User: A lone proline ends a run of nonpolar loop residues at the binding site of my target, a CdiI immunity protein domain-containing protein from Roseospira.

Its sequence is: MAAFPHLDQLFGGYLHQDFDAVHGSFEEAVADFARTDPSRVEPLRQEMTRFLAHYGADADAEYTRRYGGDIALAAPDETAAALFGEIDALLVAAR

My starting design, an 83-residue minibinder, is: SRLEGLSARERRRYRRERLKAILRTGNPAALAQFVEEVYPEEEQRKIYERLLERLKLLAEVAKDPKKRKMYERLIEFIRRKLQ

In silico complex, binder last:
Amino acid sequence: MAAFPHLDQLFGGYLHQDFDAVHGSFEEAVADFARTDPSRVEPLRQEMTRFLAHYGADADAEYTRRYGGDIALAAPDETAAALFGEIDALLVAAR
Amino acid sequence: SRLEGLSARERRRYRRERLKAILRTGNPAALAQFVEEVYPEEEQRKIYERLLERLKLLAEVAKDPKKRKMYERLIEFIRRKLQ
């Protein structure tokens, strides 16, 4: 079973469903993840690439199983790849 | 509409936050309002079909019975909508 500990930390610690007291916080949460421990930025970026490569056509389903309860994908153009691209840009901006 | 004048990034953020709130409460009326507000009528059936698929996955793996019940409520609503 493939492991993604930095994705788990991001969603479990910063983007989880029970973190709902922080309204409009997606971008702030990603920035806070990066600023709290900058050394985990590159490992997270590598995990996002590895996740997409590993699951290929199954990436959206696997994303949904692991993280979709925190940030759901709804529209046809809303994919794990697109979301990870948004996260990647925010990580780079926060460095 | 509420999406008028928003950038593509701002529209994605709005959709994401609305859907998060809907999934947290399991509120079918809020889901219907979201779909009608955000998507053109010709896309709405596909949106409901995609949401149904993803809600089934969420219900299958949910460990919290309260969350599973909320997902199941939305699933039943969508099934009736697509009937």

How do they meet?

Expert: All structures and outcomes here come from computation, with nothing measured in a laboratory. The binder's helix 1 presents arginines to the target's acidic D18, D20, E27, E78 and E86. Its helix 3 lies along the target loop ending in that proline, P76, and the helix bearing T64.

User: K20R is one possibility, together with R50K. So, K20->R + R50->K: keep or toss, binding-wise?

Expert: Keep; predicted binding improves, and this becomes the working design. In helix 1, binder K20 rests against target Q17, whereas the longer arginine forms a salt bridge with target D20. In helix 3, K50 retains target A75 but gives up A74 and P76. The new charge pair may help, though neither substitution is tested alone.

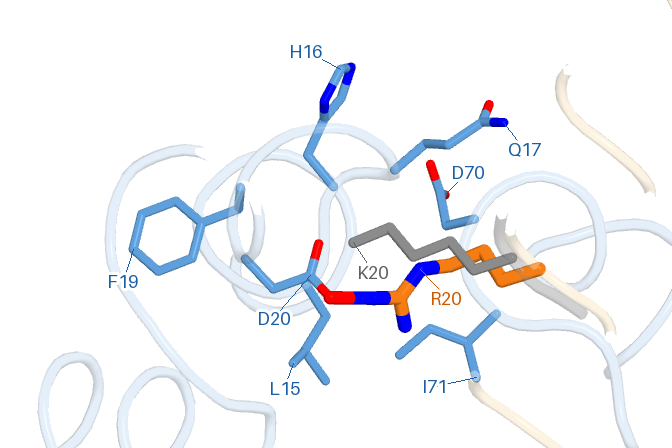
K20->R, with the old side chain gray, the new one orange, and target residues including Q17 and D20 blue. Only one of the repeated predictions is pictured each time, with dashes for its possible hydrogen bonds; only those that persist from model to model count as bonds in the text.

User: If R16->K + I47->M were made, would the binder lose grip?

Expert: Yes, its predicted grip loosens drastically. Binder R16 lies against target I71 and L83 while pairing with E78 and E86, and binder I47 covers target A75 and P76. The candidate cannot be placed reliably, so its contacts are unknown. Lysine may be a poor stand-in for arginine's broad charged group, but the methionine could also be responsible.

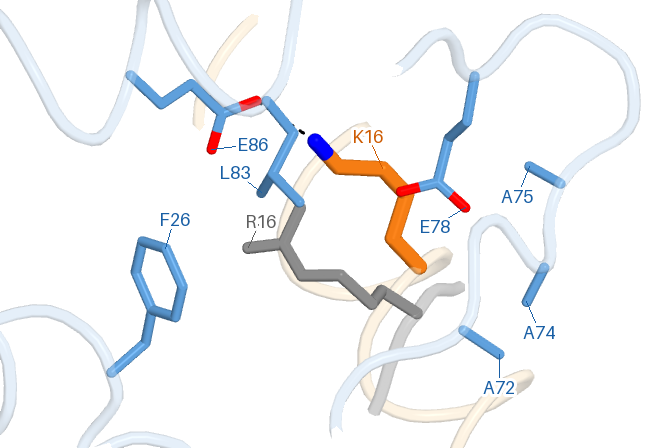
R16->K among target F26, E78, L83 and E86.

User: Were the binder to carry L23->M, how would it fare?

Expert: Likely worse than the working design. In helix 1, L23 only grazes target A72, and methionine makes fuller contact. Binder R16 loses its contact with target I71, however, so the longer side chain may disturb its surroundings.

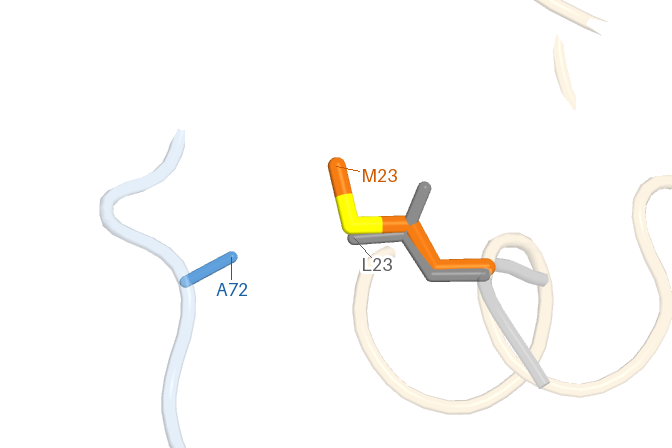
L23->M beside target A72.

User: What is your best estimate: does R9->F + I47->A strengthen, weaken or preserve binding?

Expert: It weakens binding, by this estimate. Phenylalanine in helix 1 touches target E86 as R9 does, but offers the acid no positive charge. Alanine shrinks I47's coverage of target A75 and P76 to a brush with P76. Either loss could matter.

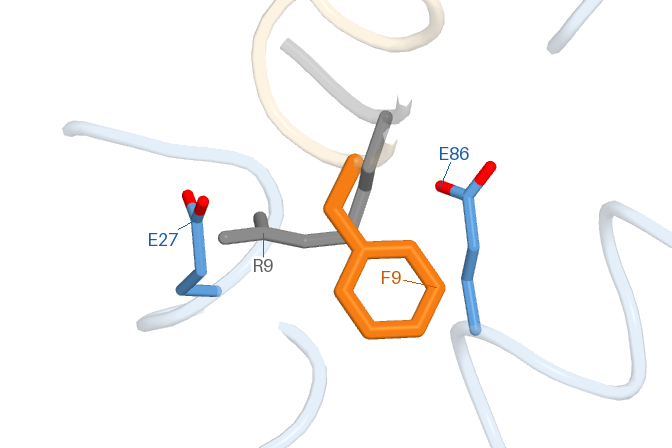
R9->F near target E27 and E86.

User: Where does R24->Y + K50->P land relative to the working design?

Expert: Below it, in the predictions. Binder R24 hydrogen-bonds to the target's Q17 backbone and pairs with D18; tyrosine merely leans on Q17. Position 50 moves its contact from target A75 to P76, and proline may also strain helix 3, since it cannot donate a backbone hydrogen bond.

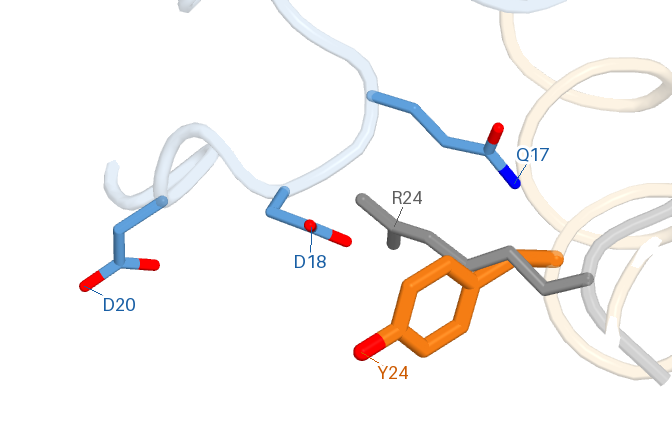
R24->Y with target Q17, D18 and D20.

User: R12->K + R54->I + L58->D: keep or toss?

Expert: Toss; predicted binding is far worse, and no dependable bound arrangement emerges. In the working design, R12 pairs with target E86, R54 hydrogen-bonds to the target backbone at L73 and E78, and L58 sits against target T64 and G68. Isoleucine's side chain cannot make such bonds, and aspartate brings charge to a nonpolar contact, but the blame cannot be divided.

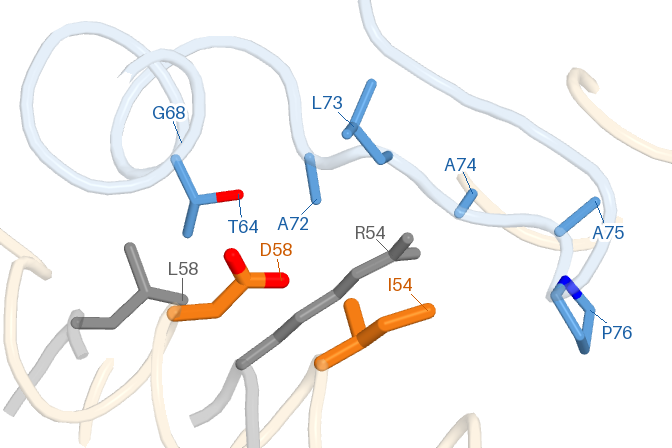
R54->I and L58->D with target T64, G68 and L73.

User: Would L23->M + R24->L + Y39->I loosen the binder's grip?

Expert: Yes, greatly, as modelled. M23 meets target A72, but L24 swaps arginine's hydrogen bond and salt bridge for simple contact with target Q17. In the binder's loop, Y39 touches target A75 and bonds to its backbone, while I39 finds no lasting partner. L23->M alone costs less, which suggests the other substitutions add damage.

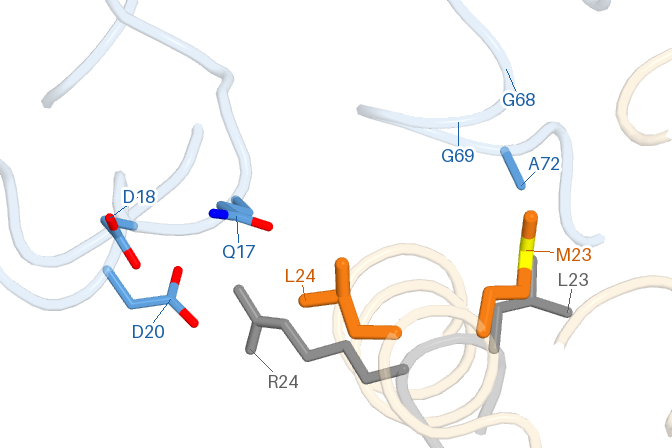
R24->L and L23->M near target Q17, D18 and A72.

User: How would a binder carrying V61->N fare?

Expert: Likely worse than the working design. Both side chains reach from helix 3 to target R65, so the contacts do not explain the drop. Asparagine's greater polarity is one possible cause.

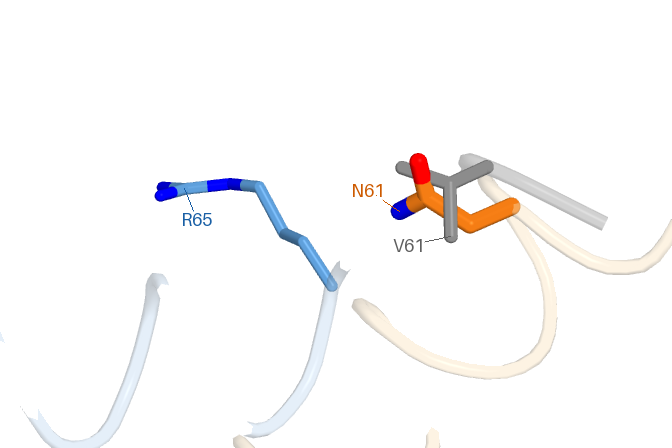
V61->N beside target R65.

User: Would you expect L23->Y + K67->Q to strengthen, weaken or preserve binding?

Expert: Weaken it, by this estimate. Unlike leucine, Y23 touches target A74 and hydrogen-bonds to its backbone, while Q67 in helix 4 loses lysine's bond to target Q17. The whole binder shifts, and its R12 no longer pairs with target E86. The new contacts apparently fail to repay those lost.

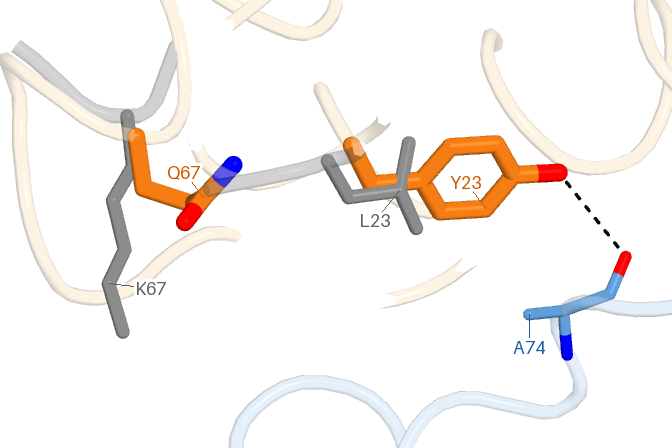
L23->Y and K67->Q with target A74, the old binder laid onto the new pose.

User: Where does R12->K + K50->R + R54->H land?

Expert: Below the working design, as computed. K12 keeps the salt bridge to target E86 but loses arginine's contact with D77 and E78. H54 keeps the backbone bond to target L73 but not to E78, while R50 adds bonds to the target backbone at L73, A75 and E78. Extra hydrogen bonds at one position need not improve the whole interface.

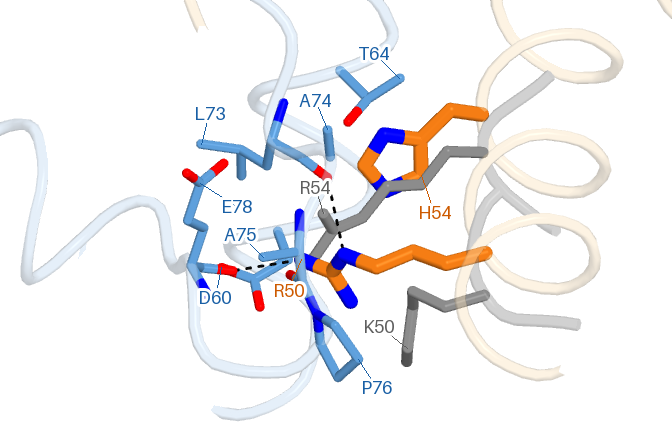
R54->H and K50->R along target T64, L73, A75 and E78.

User: R16->E + R20->K: keep or toss?

Expert: Toss; predicted binding falls steeply, leaving no trustworthy placement. Glutamate puts a negative charge where binder R16 pairs with target E78 and E86, so repulsion is a plausible cause. The candidate also removes the arginine that pairs with target D20.

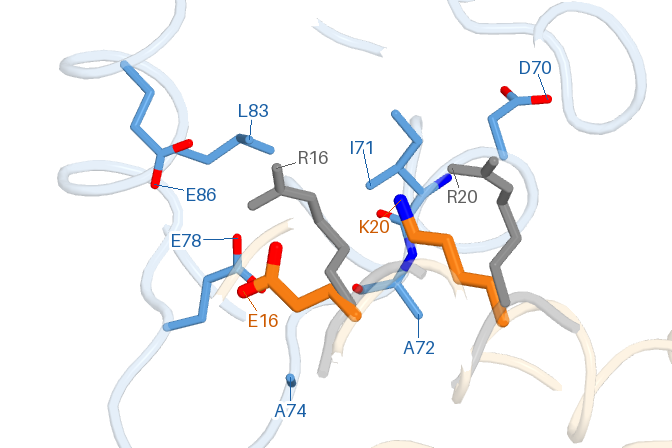
R16->E and R20->K, laid onto the earlier design's pose, with target D70, E78 and E86.

User: If R15->F + R16->M were made, would it lose grip?

Expert: Yes, severely, by prediction, and how it would sit is unclear. Neither new side chain can replace the salt bridges from binder R15 to target D77, or from binder R16 to target E78 and E86. Nonpolar bulk seems insufficient on this acidic patch.

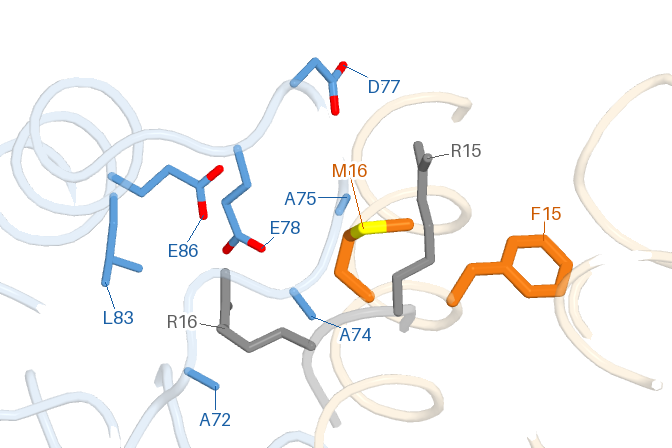
R16->M and R15->F near target D77, E78, L83 and E86.

User: Were the binder to carry Y39->F, how would it fare?

Expert: Likely better, and it becomes the working design. Removing the hydroxyl sacrifices the hydrogen bond to target A75's backbone, but the ring stays against A75. Binder L51 gains contact with target A74, and binder R15 takes over from R16 in pairing with target E78. The ring appears to be what suits this nonpolar loop, consistent with isoleucine's earlier loss of contact.

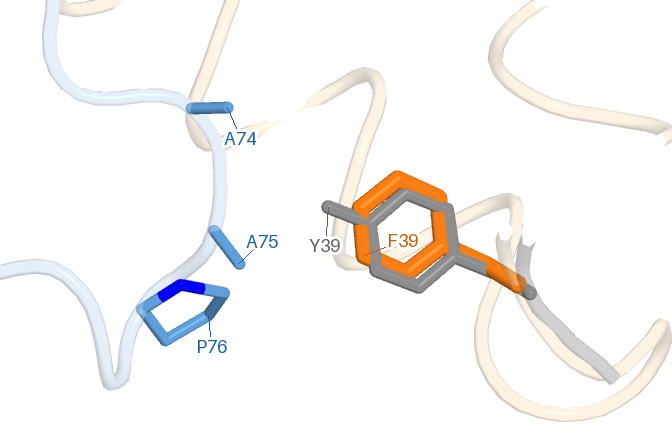
Y39->F beside target A74, A75 and P76.

User: By your estimate, does R54->Q strengthen, weaken or preserve binding?

Expert: It roughly preserves predicted binding, and the working design keeps R54. Glutamine still touches target T64 and L73 and bonds to the L73 backbone, losing arginine's bonds to A74 and E78. Positive charge therefore looks dispensable here.

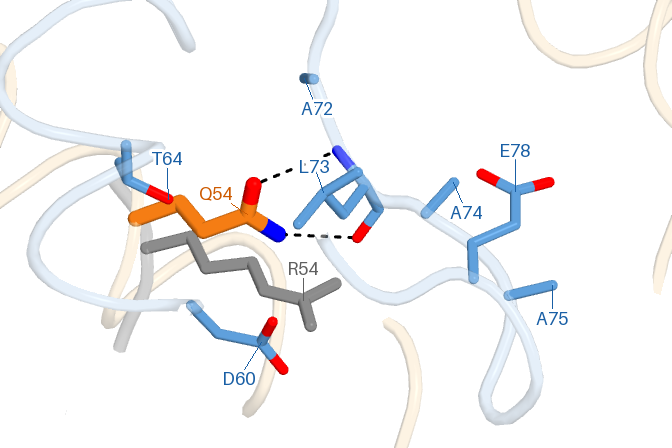
R54->Q with target T64, L73, A74 and E78.

User: Where does R12->H + I47->K land?

Expert: Far below the working design, in the predictions. Histidine loses R12's salt bridge to target E86 and only skims A74 and E78. Position 47 moves from target A75 to P76, bringing charge to a nonpolar stretch. Binder R15 also loses its pairing with target D77 and E78, so a weakened charge network may contribute.

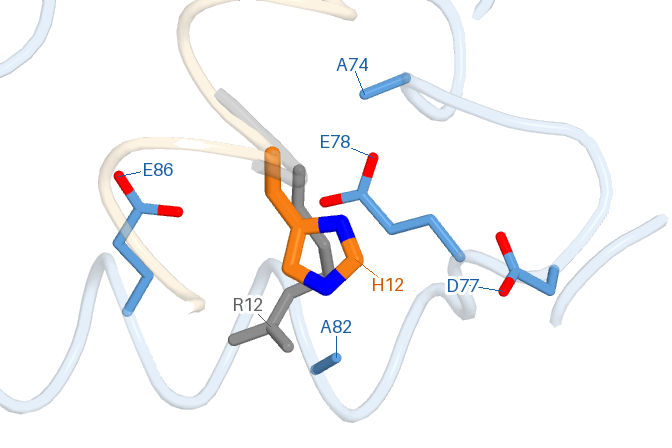
R12->H near target A74, E78, A82 and E86.

User: R9->L + T25->S + K66->A: keep or toss?

Expert: Toss; computed binding worsens. L9 touches target E86 as arginine does, and binder positions 25 and 66 have no consistent target contact before or after. The contacts explain little, although losing positive charge beside E86 would fit the earlier candidate containing R9->F too.

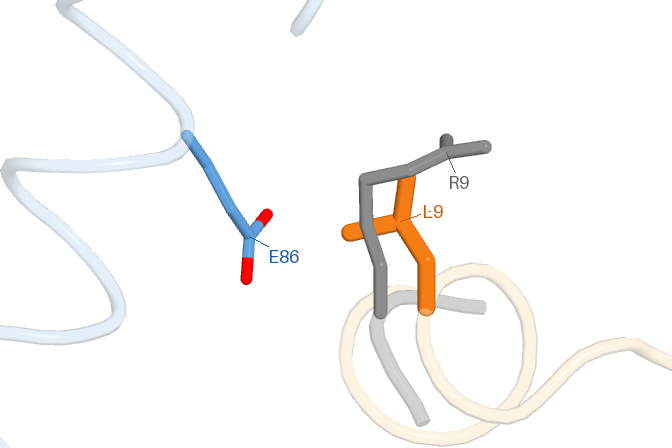
R9->L beside target E86.

User: Would R9->F + R13->N + L58->S cost the binder its grip?

Expert: Its modelled grip loosens sharply. F9 spreads beyond target E86 onto F26 and E27, but N13 loses arginine's salt bridges to target E27 and E86. Serine scarcely reaches target T64 and G68, where leucine sits snugly. The shortened side chains probably give up more than the ring adds.

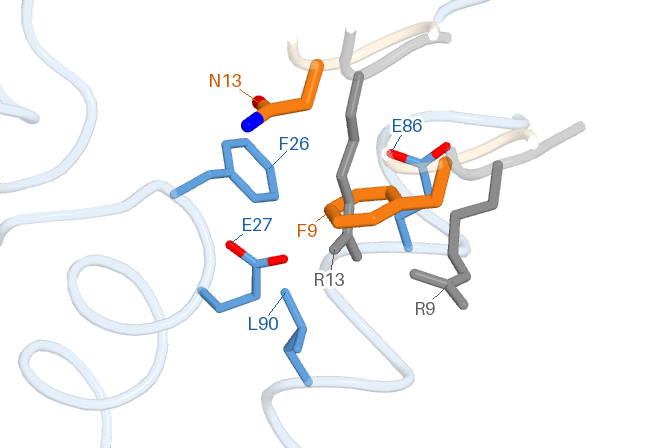
R13->N and R9->F with target F26, E27 and E86.

User: How would the binder fare with P40->G + R54->Q + L57->I?

Expert: Likely better, making this the working design. Loop position 40 has no lasting target contact either way. Q54 keeps target T64 and L73, including the L73 backbone bond, and I57 meets target A61, T64 and R65 just as leucine does. Elsewhere, binder R16 gains target F26 and a salt bridge to E78. Since R54->Q alone is neutral, the gain may come from a freer loop, isoleucine's shape or the combination.

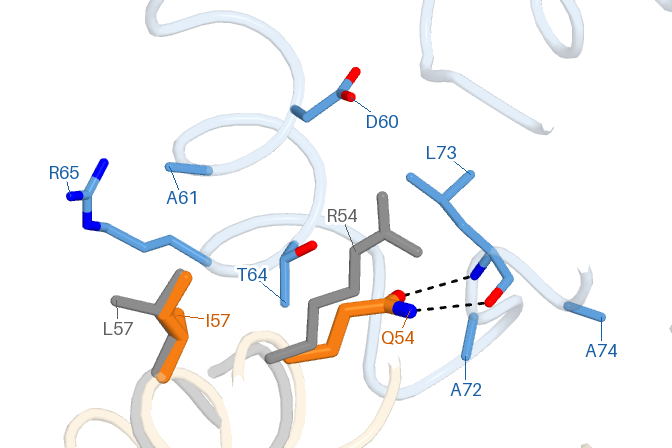
R54->Q and L57->I along target A61, T64, R65 and L73.

User: What is your estimate for K50->I: stronger, weaker or unchanged binding?

Expert: Weaker, by this estimate. Binder K50 now lies along target L73, A75 and P76 and hydrogen-bonds to the backbone of P76 and E78. Isoleucine retains only contact with A75 and P76, suggesting that the position benefits from both reach and a polar tip.

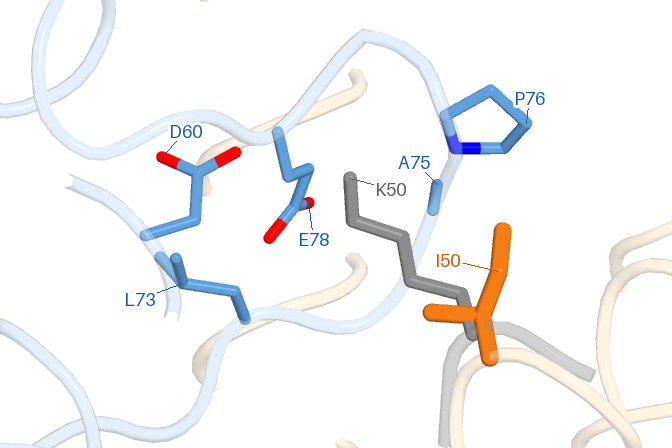
K50->I near target L73, A75, P76 and E78.

User: Which design comes out best overall?

Expert: The one carrying K20->R + Y39->F + P40->G + R50->K + R54->Q + L57->I. It is predicted to bind far better than the start, with a confidently modelled interface.

Its sequence is: SRLEGLSARERRRYRRERLRAILRTGNPAALAQFVEEVFGEEEQRKIYEKLLEQLKILAEVAKDPKKRKMYERLIEFIRRKLQ

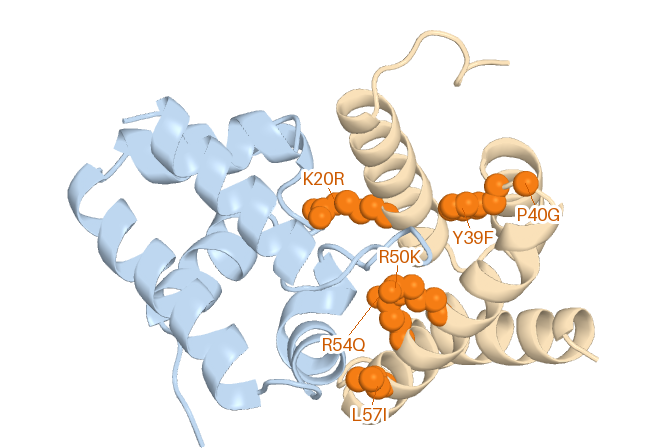
The final complex, with the target pale blue, the binder pale orange, and side chains that differ from the start as orange spheres.

User: So what does this target want from a binder?

Expert: The predictions favor arginines along helix 1, facing the target's acids: R12 to E86, R13 to E27, R16 to E78 and E86, and R20 and R24 to D20. Binder R20 also bonds to the target backbone at L15, H16 and D70. Every candidate replacing R16 fares far worse, although none changes it alone.

Against the target's A75 and P76, they favor a phenyl ring at binder position 39 and a branched nonpolar residue at 47. Binder I57 and L58 supply similar cover around target T64. Between these patches, binder K50 and Q54 offer hydrogen-bond donors to the target loop's backbone.

The predictions argue against neutralizing or reversing helix 1's charges, enlarging L23, making V61 polar, removing K50's polar tip, and putting small or charged residues at binder positions 47 and 58. The warnings about 23, 50 and 61 rest on single substitutions; the others are inferred from combined ones.